# Reshaping an antibody against a SnoaL-like protein

The target, a SnoaL-like domain-containing protein: MNLRKLLFLCLLLPAGNKIAADNKPVEETIIALERAAMDRWAKGDPDGFIELSTDDVVYIDPFLEQKFEGIDQLKELYETIRGKVEIDRYEFIRPVVQAAGGCAVLTYNFISYYKEEVHKWNCTEVYRLETSGKWKIIHTHWSLVKPLK

The starting antibody Fv: VH: EVQLVESGGGLVQPGGSLRLSCAASGFKFKFFSMNWVRQAPGKGLEWVGEIRDFFTNDTTHYAESVKGRFTISRDDSKNSLYLQMNSLKTEDTAVYYCARDDHPYFFFFGIRDRDFPWGQGTTVTVSS VL: DIVMTQTPLSLSVTPGQPASISCKSSQSLDDSDGYNYLNWVLQKPGQSPQRLIYERKNRDSGVPDRFSGSGSGTDFTLKISRVEAEDVGVYYCMQTKTGITFGQGTKLEIK

Modelled complex:
């Protein structure tokens, strides 16, 4: 590392009111957790999201007239699709993490592909840093993307 | 592994009533919409009605020919679908099938091993 | 109500030969989200109906790949690339867009 790069790095580190770099490790961690769970989901394994969710998770999607409160309702639903979901590939579009105080809000647009089928969604996940030191999902919200003409 | 078994068919006079049952097994019954479909002797298939699933609070819809006379209900704790038939007419004579729809999530994700299972049917004869 | 019209109403096929069944709906079975509500159902002699095809072209689980569906809008086709003796029965197109409506049925026989 040459002296010019070292001095530039040192000057950036003490710049107190620019804390965007403090969110990068959390943002990378949260996106990695979501991707790991989605990779399992894409192969028909819902346990990635179940394990990542808290016992008191709140779940909303466009098919529910009433939100789910607690992991037990989510487990019961996901059992109906175990081994049956198959996603050839997917995209997290413009994933953003807004983090503060042991809370992280992940938002993204979602595109999944299965053969010729294309499905589009919007997602909000709220993660909380638990006392164990692990980030877990406390709230999931899915909405459909309706194509415009 | 998925099974649907209808029962309760029989002979009834016009103006009478009859209750059909469909016993379900091999899947989480409450998450699936259910249908009744009938087939008069020598005729094609005719939809009778549906009862939606837990996601939509079990709302029902009926074919015009049976609306007001037939009632579809379900008991998720017993994995059972019912068809209450009142004010029966001779044209209601048919084999009655129950059938399970796809899970609503299957419409929006790539799902392998899709199916639409039907029961074996139960015969209702309405005659004097 | 959406009216479903099948042609032909009867079809006699030599084993190993192809078969084709046409279905027309009185209204488009496409929707603005790209979904299609056309299904194909087979009732073999003495048996309950079974769905073969959903969303105009996709085979249900366990349905042989010699069955294929196509079409869009109001015009749909079921094809069997090589008819086998076990394919005899009555084929119905079925729409699920507004209620459920069946075509009249096409009786497939082996000659």
């Amino acid at each position: 590392m040459n002296l010019r790069k070292l001095l530039f790095l040192c000057l950036l580190l003490p710049a107190g009111n620019k804390i965007a770099a403090d969110n990068k490790p959390v943002e990378e961690t949260i996106i990695a957790l979501e991707r790991a769970a989605m990779d399992r989901w894409a192969k028909g394994d819902p346990d990635g999201f179940i394990e990542l969710s808290t016992d008191d998770v709140v779940y909303i999607d466009p098919f529910l007239e009433q939100k789910f409160e607690g992991i037990d309702q989510l487990k019961e639903l996901y059992e109906t699709i175990r081994g049956k979901v198959e996603i050839d590939r997917y995209e997290f579009i413009r994933p953003v993490v807004q983090a503060a105080g042991g809370c992280a809000v992940l938002t993204y647009n979602f595109i999944s592909y299965y053969k010729e089928e294309v499905h589009k969604w919007n997602c909000t996940e709220v993660y909380r840093l638990e006392t164990s030191g692990k980030w877990k999902i406390i709230h999931t919200h899915w909405s459909l993307v309706k194509p415009l003409k | 592994e998925v099974q649907l078994v209808e029962s309760g068919g029989g002979l009834v006079q016009p103006g009478g009533s009859l209750r059909l049952s469909c016993a379900a097994s091999g899947f989480k019954f409450k998450f699936f919409s259910m249908n009744w479909v009938r087939q008069a002797p020598g005729k094609g298939l005719e939809w009778v009605g549906e009862i939606r699933d837990f996601f939509t609070n079990d709302t029902t819809h009926y074919a015009e020919s049976v609306k007001g006379r037939f009632t579809i209900s379900r008991d998720d704790s017993k994995n059972s679908l019912y068809l209450q038939m009142n004010s029966l007419k001779t044209e209601d004579t048919a084999v009655y099938y129950c059938a399970r729809d796809d899970h609503p999530y299957f419409f929006f994700f790539g799902i392998r091993d899709r199916d639409f299972p039907w029961g074996q049917g139960t015969t209702v004869t309405v005659s004097s | 109500d959406i009216v479903m019209t099948q042609t032909p109403l009867s079809l006699s096929v030599t084993p190993g030969q192809p078969a084709s069944i046409s279905c027309k709906s009185s209204q488009s079975l496409d929707d603005s989200d790209g979904y299609n509500y056309l299904n194909w159902v087979l009732q073999k002699p003495g048996q309950s109906p079974q769905r073969l095809i959903y969303e105009r072209k996709n085979r249900d689980s366990g349905v042989p790949d010699r069955f294929s569906g196509s079409g869009s809008g109001t015009d749909f086709t079921l094809k069997i690339s090589r008819v086998e003796a076990e394919d005899v029965g009555v084929y119905y197109c079925m729409q699920t867009k507004t209620g459920i409506t069946f075509g009249q049925g096409t009786k497939l026989e082996i000659k």

Numbering runs sequentially along each chain. Antibody residues are marked VH or VL, and unmarked residues belong to the target. All structures and binding effects here are model predictions, so experiments might show something different.

The site combines hydrophobic side chains, including Phe63, Leu77 and Trp121, with acidic ones such as Asp61, Glu65 and Glu76. In the starting design, CDR-H1 rests on the helix around Leu77, CDR-H2 meets the loop around Leu64, and CDR-H3 stretches from Asp61 across to the loop at Gly83 to Glu86.

## 1. VH H103V

VH His103, in CDR-H3, rests against Thr80 and hydrogen-bonds to it. Does valine here improve predicted binding? No, it is a regression.

Valine makes no lasting contact, the antibody shifts, and VH Phe31 loses touch with Leu77. A short side chain that cannot hydrogen-bond probably leaves this helix less well held. The starting sequence remains the working design.

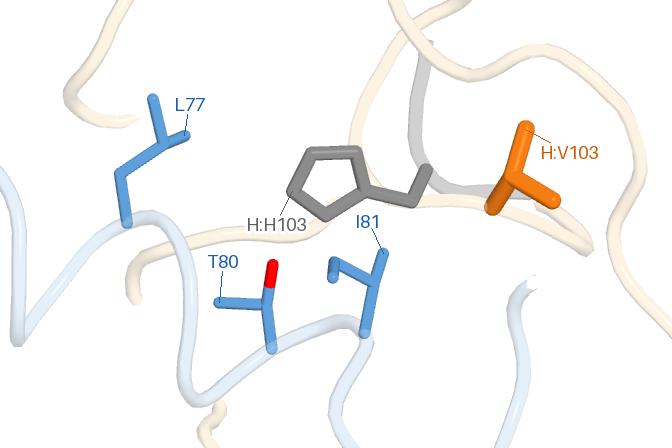
VH H103V, with the old side chain in gray, the new one in orange, and target residues Leu77, Thr80 and Ile81 in blue. Only one of the repeated predictions is pictured each time, with dashes for its possible hydrogen bonds; the text goes by what most predictions agree on, which may be fewer bonds.

## 2. VH T56Y

VH Thr56, in CDR-H2, only grazes Glu65. Should T56Y count as a gain-of-binding replacement? No, it is predicted to lose binding.

Tyrosine merely brushes Phe63 and Glu65, while the salt bridge from VL Lys57 to Glu116 disappears. The ring seems to add bulk without finding a surface to settle on, and threonine stays.

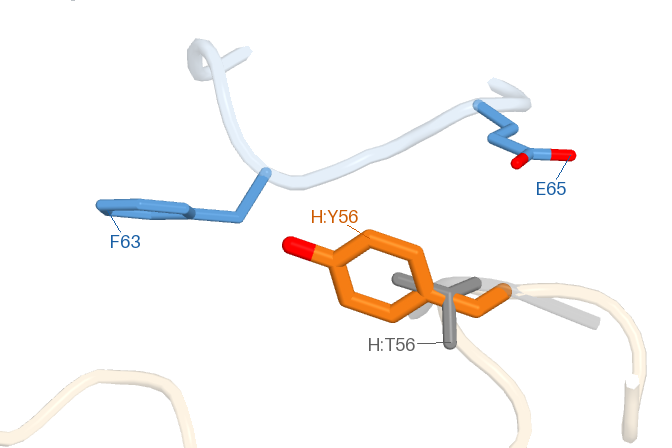
VH T56Y beside target Phe63 and Glu65.

## 3. VH R112K

VH Arg112, in CDR-H3, hydrogen-bonds to the Gly83 backbone and lies against Lys84, pairing with it backbone to backbone. Say we put lysine here: gain, loss, or no real change? A predicted gain.

Lysine keeps both Lys84 contacts and trades the Gly83 bond for a salt bridge with Glu86. That charge pairing probably outweighs the losses, which include the bond from VH His103 to Thr80. R112K joins the working design.

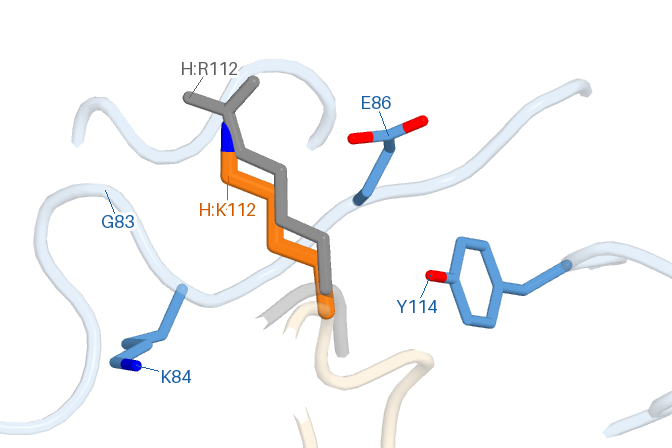
VH R112K with target Gly83, Lys84 and Glu86.

## 4. VH F108A

VH Phe108, in CDR-H3, presses against Pro62, Phe63, Trp121 and Leu144, and its backbone hydrogen-bonds to Trp121. Is alanine an improvement? Yes, modelled binding improves.

Alanine sits against Trp142 instead, while VH Tyr105 reaches Trp41 and VH His103 reaches Ile81. Removing the ring may let its neighbours settle more closely into the site. F108A is carried forward.

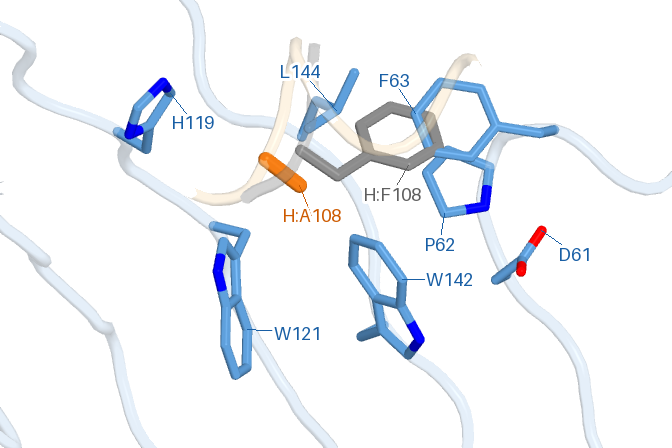
VH F108A among target Pro62, Phe63, Trp121, Trp142 and Leu144.

## 5. VH F109S

In the working design, neighbouring VH Phe109 nestles among Trp41, Val85, Trp121 and Trp142. Should serine be considered a gain? No, the predicted loss is large.

Serine touches only His119, and VH Tyr105 loses Trp41. A small polar group presumably cannot fill a hydrophobic pocket lined with tryptophans. Phenylalanine stays.

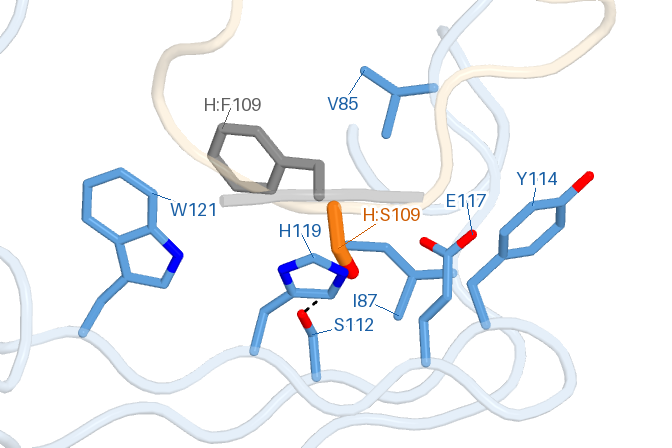
VH F109S with target Val85, Ile87, His119 and Trp121.

## 6. VH F109T

Say threonine takes the place of VH Phe109 against Val85 and the tryptophans. Does binding rise, fall or hold? It is predicted to fall.

Threonine only skims Val85, Ile87, Glu117 and His119, and VH Tyr105 loses its hydrogen bond to Tyr59. The extra methyl group may explain why the setback is smaller than with serine, but it appears a poor substitute for a ring. The replacement is dropped.

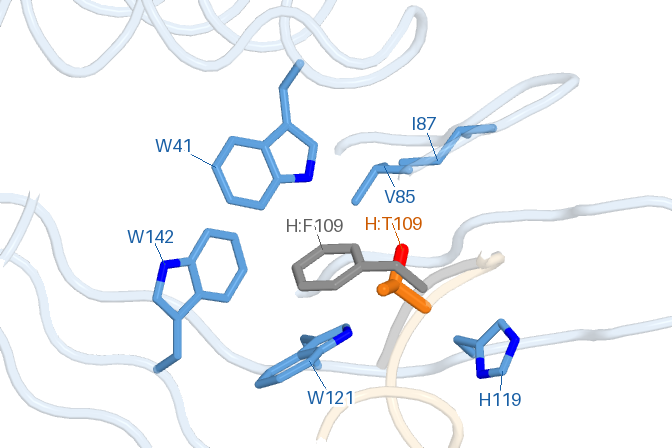
VH F109T with target Trp41, Val85, Trp121 and Trp142.

## 7. VH A108L

VH Ala108 touches Trp142. Does the larger leucine represent an improvement? No, computed binding regresses.

Leucine recovers the contacts phenylalanine had here, with Pro62, Phe63, Trp121 and Leu144, while VH His103 loses Ile81. Both bulky residues fare worse than alanine, which suggests that filling this spot compromises the fit of the wider loop. Alanine stays.

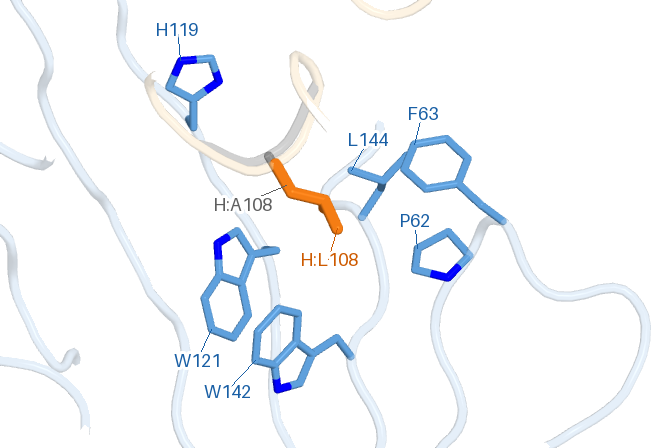
VH A108L among target Pro62, Phe63, Trp121, Trp142 and Leu144.

## 8. VH F109A

F109A trims the VH ring lying against Trp41, Val85, Trp121 and Trp142 to a methyl group. Is this a gain-of-binding design? No, it is expected to bind far more weakly.

Of those contacts, only Val85 survives. Alanine adds no polar group, so the likely problem is the missing hydrophobic surface. The working design is unchanged.

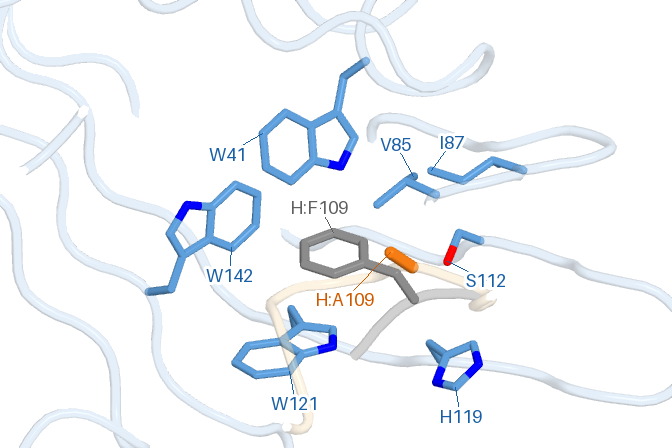
VH F109A with target Trp41, Val85, Trp121 and Trp142.

## 9. VL D33E

VL Asp33, in CDR-L1, leans on Lys146. Suppose we lengthen it to glutamate: gain, loss, or neither? No real change is predicted.

Glutamate lightly brushes Lys146 and Pro147. With the charge preserved, the exact reach of this side chain seems to matter little. Aspartate is retained.

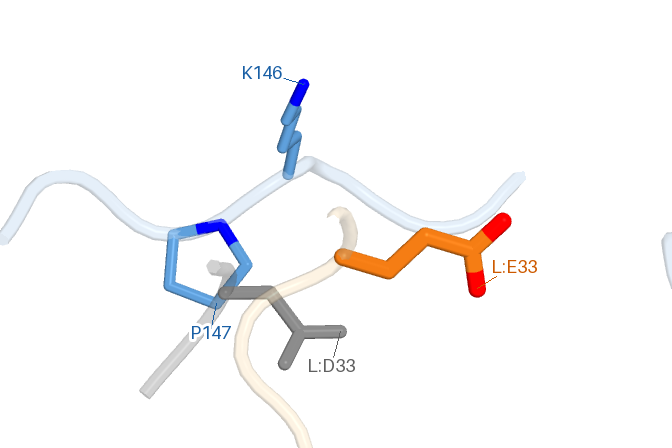
VL D33E beside target Lys146 and Pro147.

## 10. VH F109E

F109E puts an acidic side chain where VH Phe109 meets Val85 and the tryptophans. Does it improve binding? No, the model shows a regression.

Glutamate makes only glancing contact with Trp41, Val85, Glu117 and His119, and VH Tyr105 loses Trp41 and Trp142. Its length may soften the loss relative to alanine or serine, but a carboxylate is probably ill suited to such oily surroundings. Phenylalanine stays.

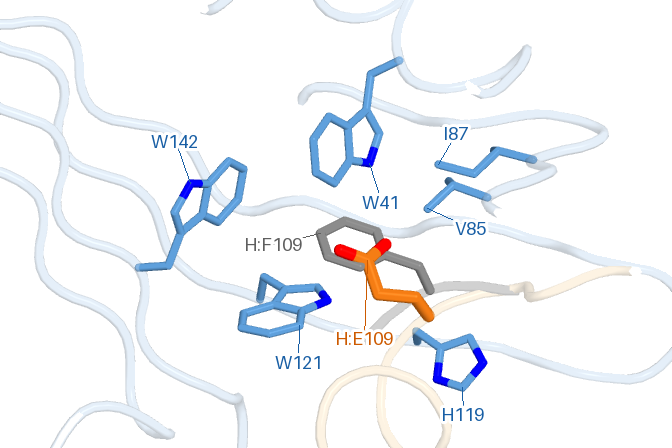
VH F109E with target Trp41, Val85, His119 and Trp142.

## 11. VH Y105R

VH Tyr105, in CDR-H3, contacts Trp41, Phe63, Leu77, Ile81 and Trp142, and hydrogen-bonds to Tyr59 and Asp61. Should arginine count as a gain? No, predicted binding drops sharply.

Arginine keeps only Phe63 and forms no salt bridge with Asp61. Tyrosine, which stays, probably fits because it offers both a ring for the hydrophobic surface and a hydroxyl for the polar partners.

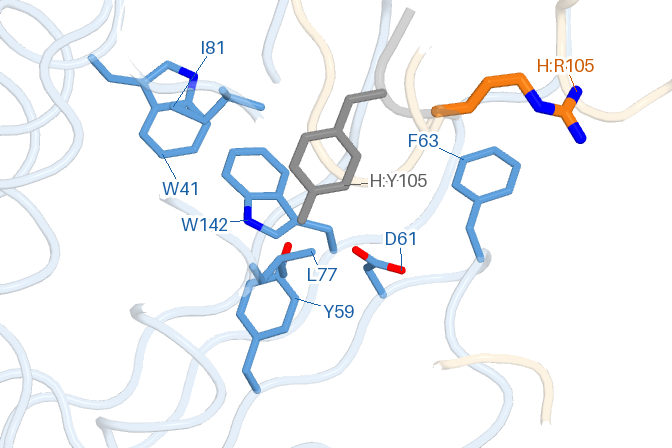
VH Y105R among target Trp41, Tyr59, Asp61, Phe63 and Trp142.

## 12. VH F31M

VH Phe31, in CDR-H1, lies along the helix at Glu76, Leu77 and Thr80. Say we swap in methionine: better, worse, or much the same? Much the same, by the prediction.

Methionine covers the same residues, so a flexible hydrophobic chain appears to serve as well as a ring here. The working design keeps phenylalanine.

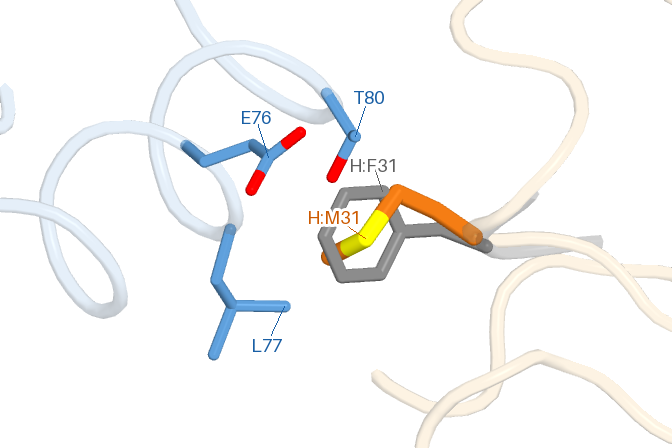
VH F31M beside target Glu76, Leu77 and Thr80.

## 13. VH R114Y

VH Arg114, in CDR-H3, has no persistent contact with the target. Is tyrosine an improvement? No, it brings a large predicted regression.

Tyrosine finds no partner on the target either, yet VH Tyr105, VH Ala108 and VH Phe109 all lose Trp142. Direct contacts at this position cannot explain the result. Arginine may help shape the loop, and it is retained.

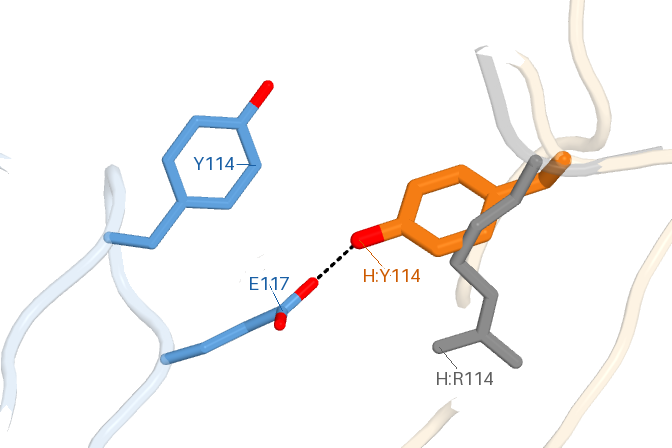
VH R114Y with the target's own Tyr114 and Glu117.

## 14. VH F106L

VH Phe106, in CDR-H3, only brushes His119. Should leucine be considered a gain-of-binding replacement? Yes, it is predicted to gain binding.

Leucine's contact with His119 is just as faint. Nearby, VH His103 leaves Ile81, rests on Thr80 and Lys84, and moves its hydrogen bond to the Thr80 backbone. The contacts offer no clear explanation, though an adjustment of the loop is plausible. F106L is kept.

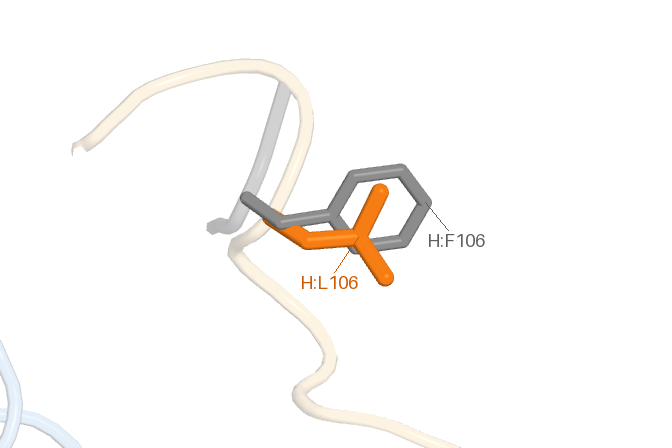
VH F106L, with no target residue near enough to draw.

## What this target wants

The best design combines VH R112K, F108A and F106L. It is predicted to bind far better than the start, with a confidently modelled interface.

Its sequence: VH: EVQLVESGGGLVQPGGSLRLSCAASGFKFKFFSMNWVRQAPGKGLEWVGEIRDFFTNDTTHYAESVKGRFTISRDDSKNSLYLQMNSLKTEDTAVYYCARDDHPYLFAFGIKDRDFPWGQGTTVTVSS VL: DIVMTQTPLSLSVTPGQPASISCKSSQSLDDSDGYNYLNWVLQKPGQSPQRLIYERKNRDSGVPDRFSGSGSGTDFTLKISRVEAEDVGVYYCMQTKTGITFGQGTKLEIK

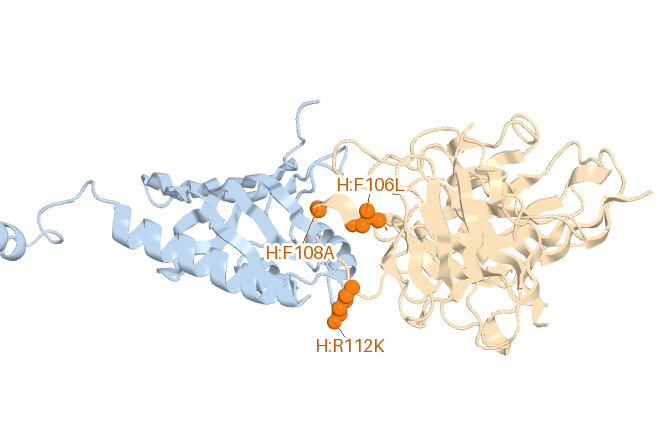
The final complex, with the target in pale blue, the antibody in pale orange, and the changed side chains as orange spheres.

The predictions favor an interface built on two aromatic residues in CDR-H3. VH Phe109 fills the pocket formed by Trp41, Val85, Trp121 and Trp142, while VH Tyr105 combines hydrophobic contact with a hydrogen bond to Asp61. Around them, the preferences are a small alanine at VH 108, leucine over phenylalanine at VH 106, and a hydrogen-bonding histidine at VH 103. Lysine is favored at VH 112, although its Glu86 salt bridge is absent from the final model. On the helix, VH 31 accepts either phenylalanine or methionine.

The predictions argue against small, polar or charged replacements at VH 109, arginine at VH 105, and added bulk at VH 108 or VH 56. They also favor keeping VH Arg114, which appears to matter without any steady contact of its own.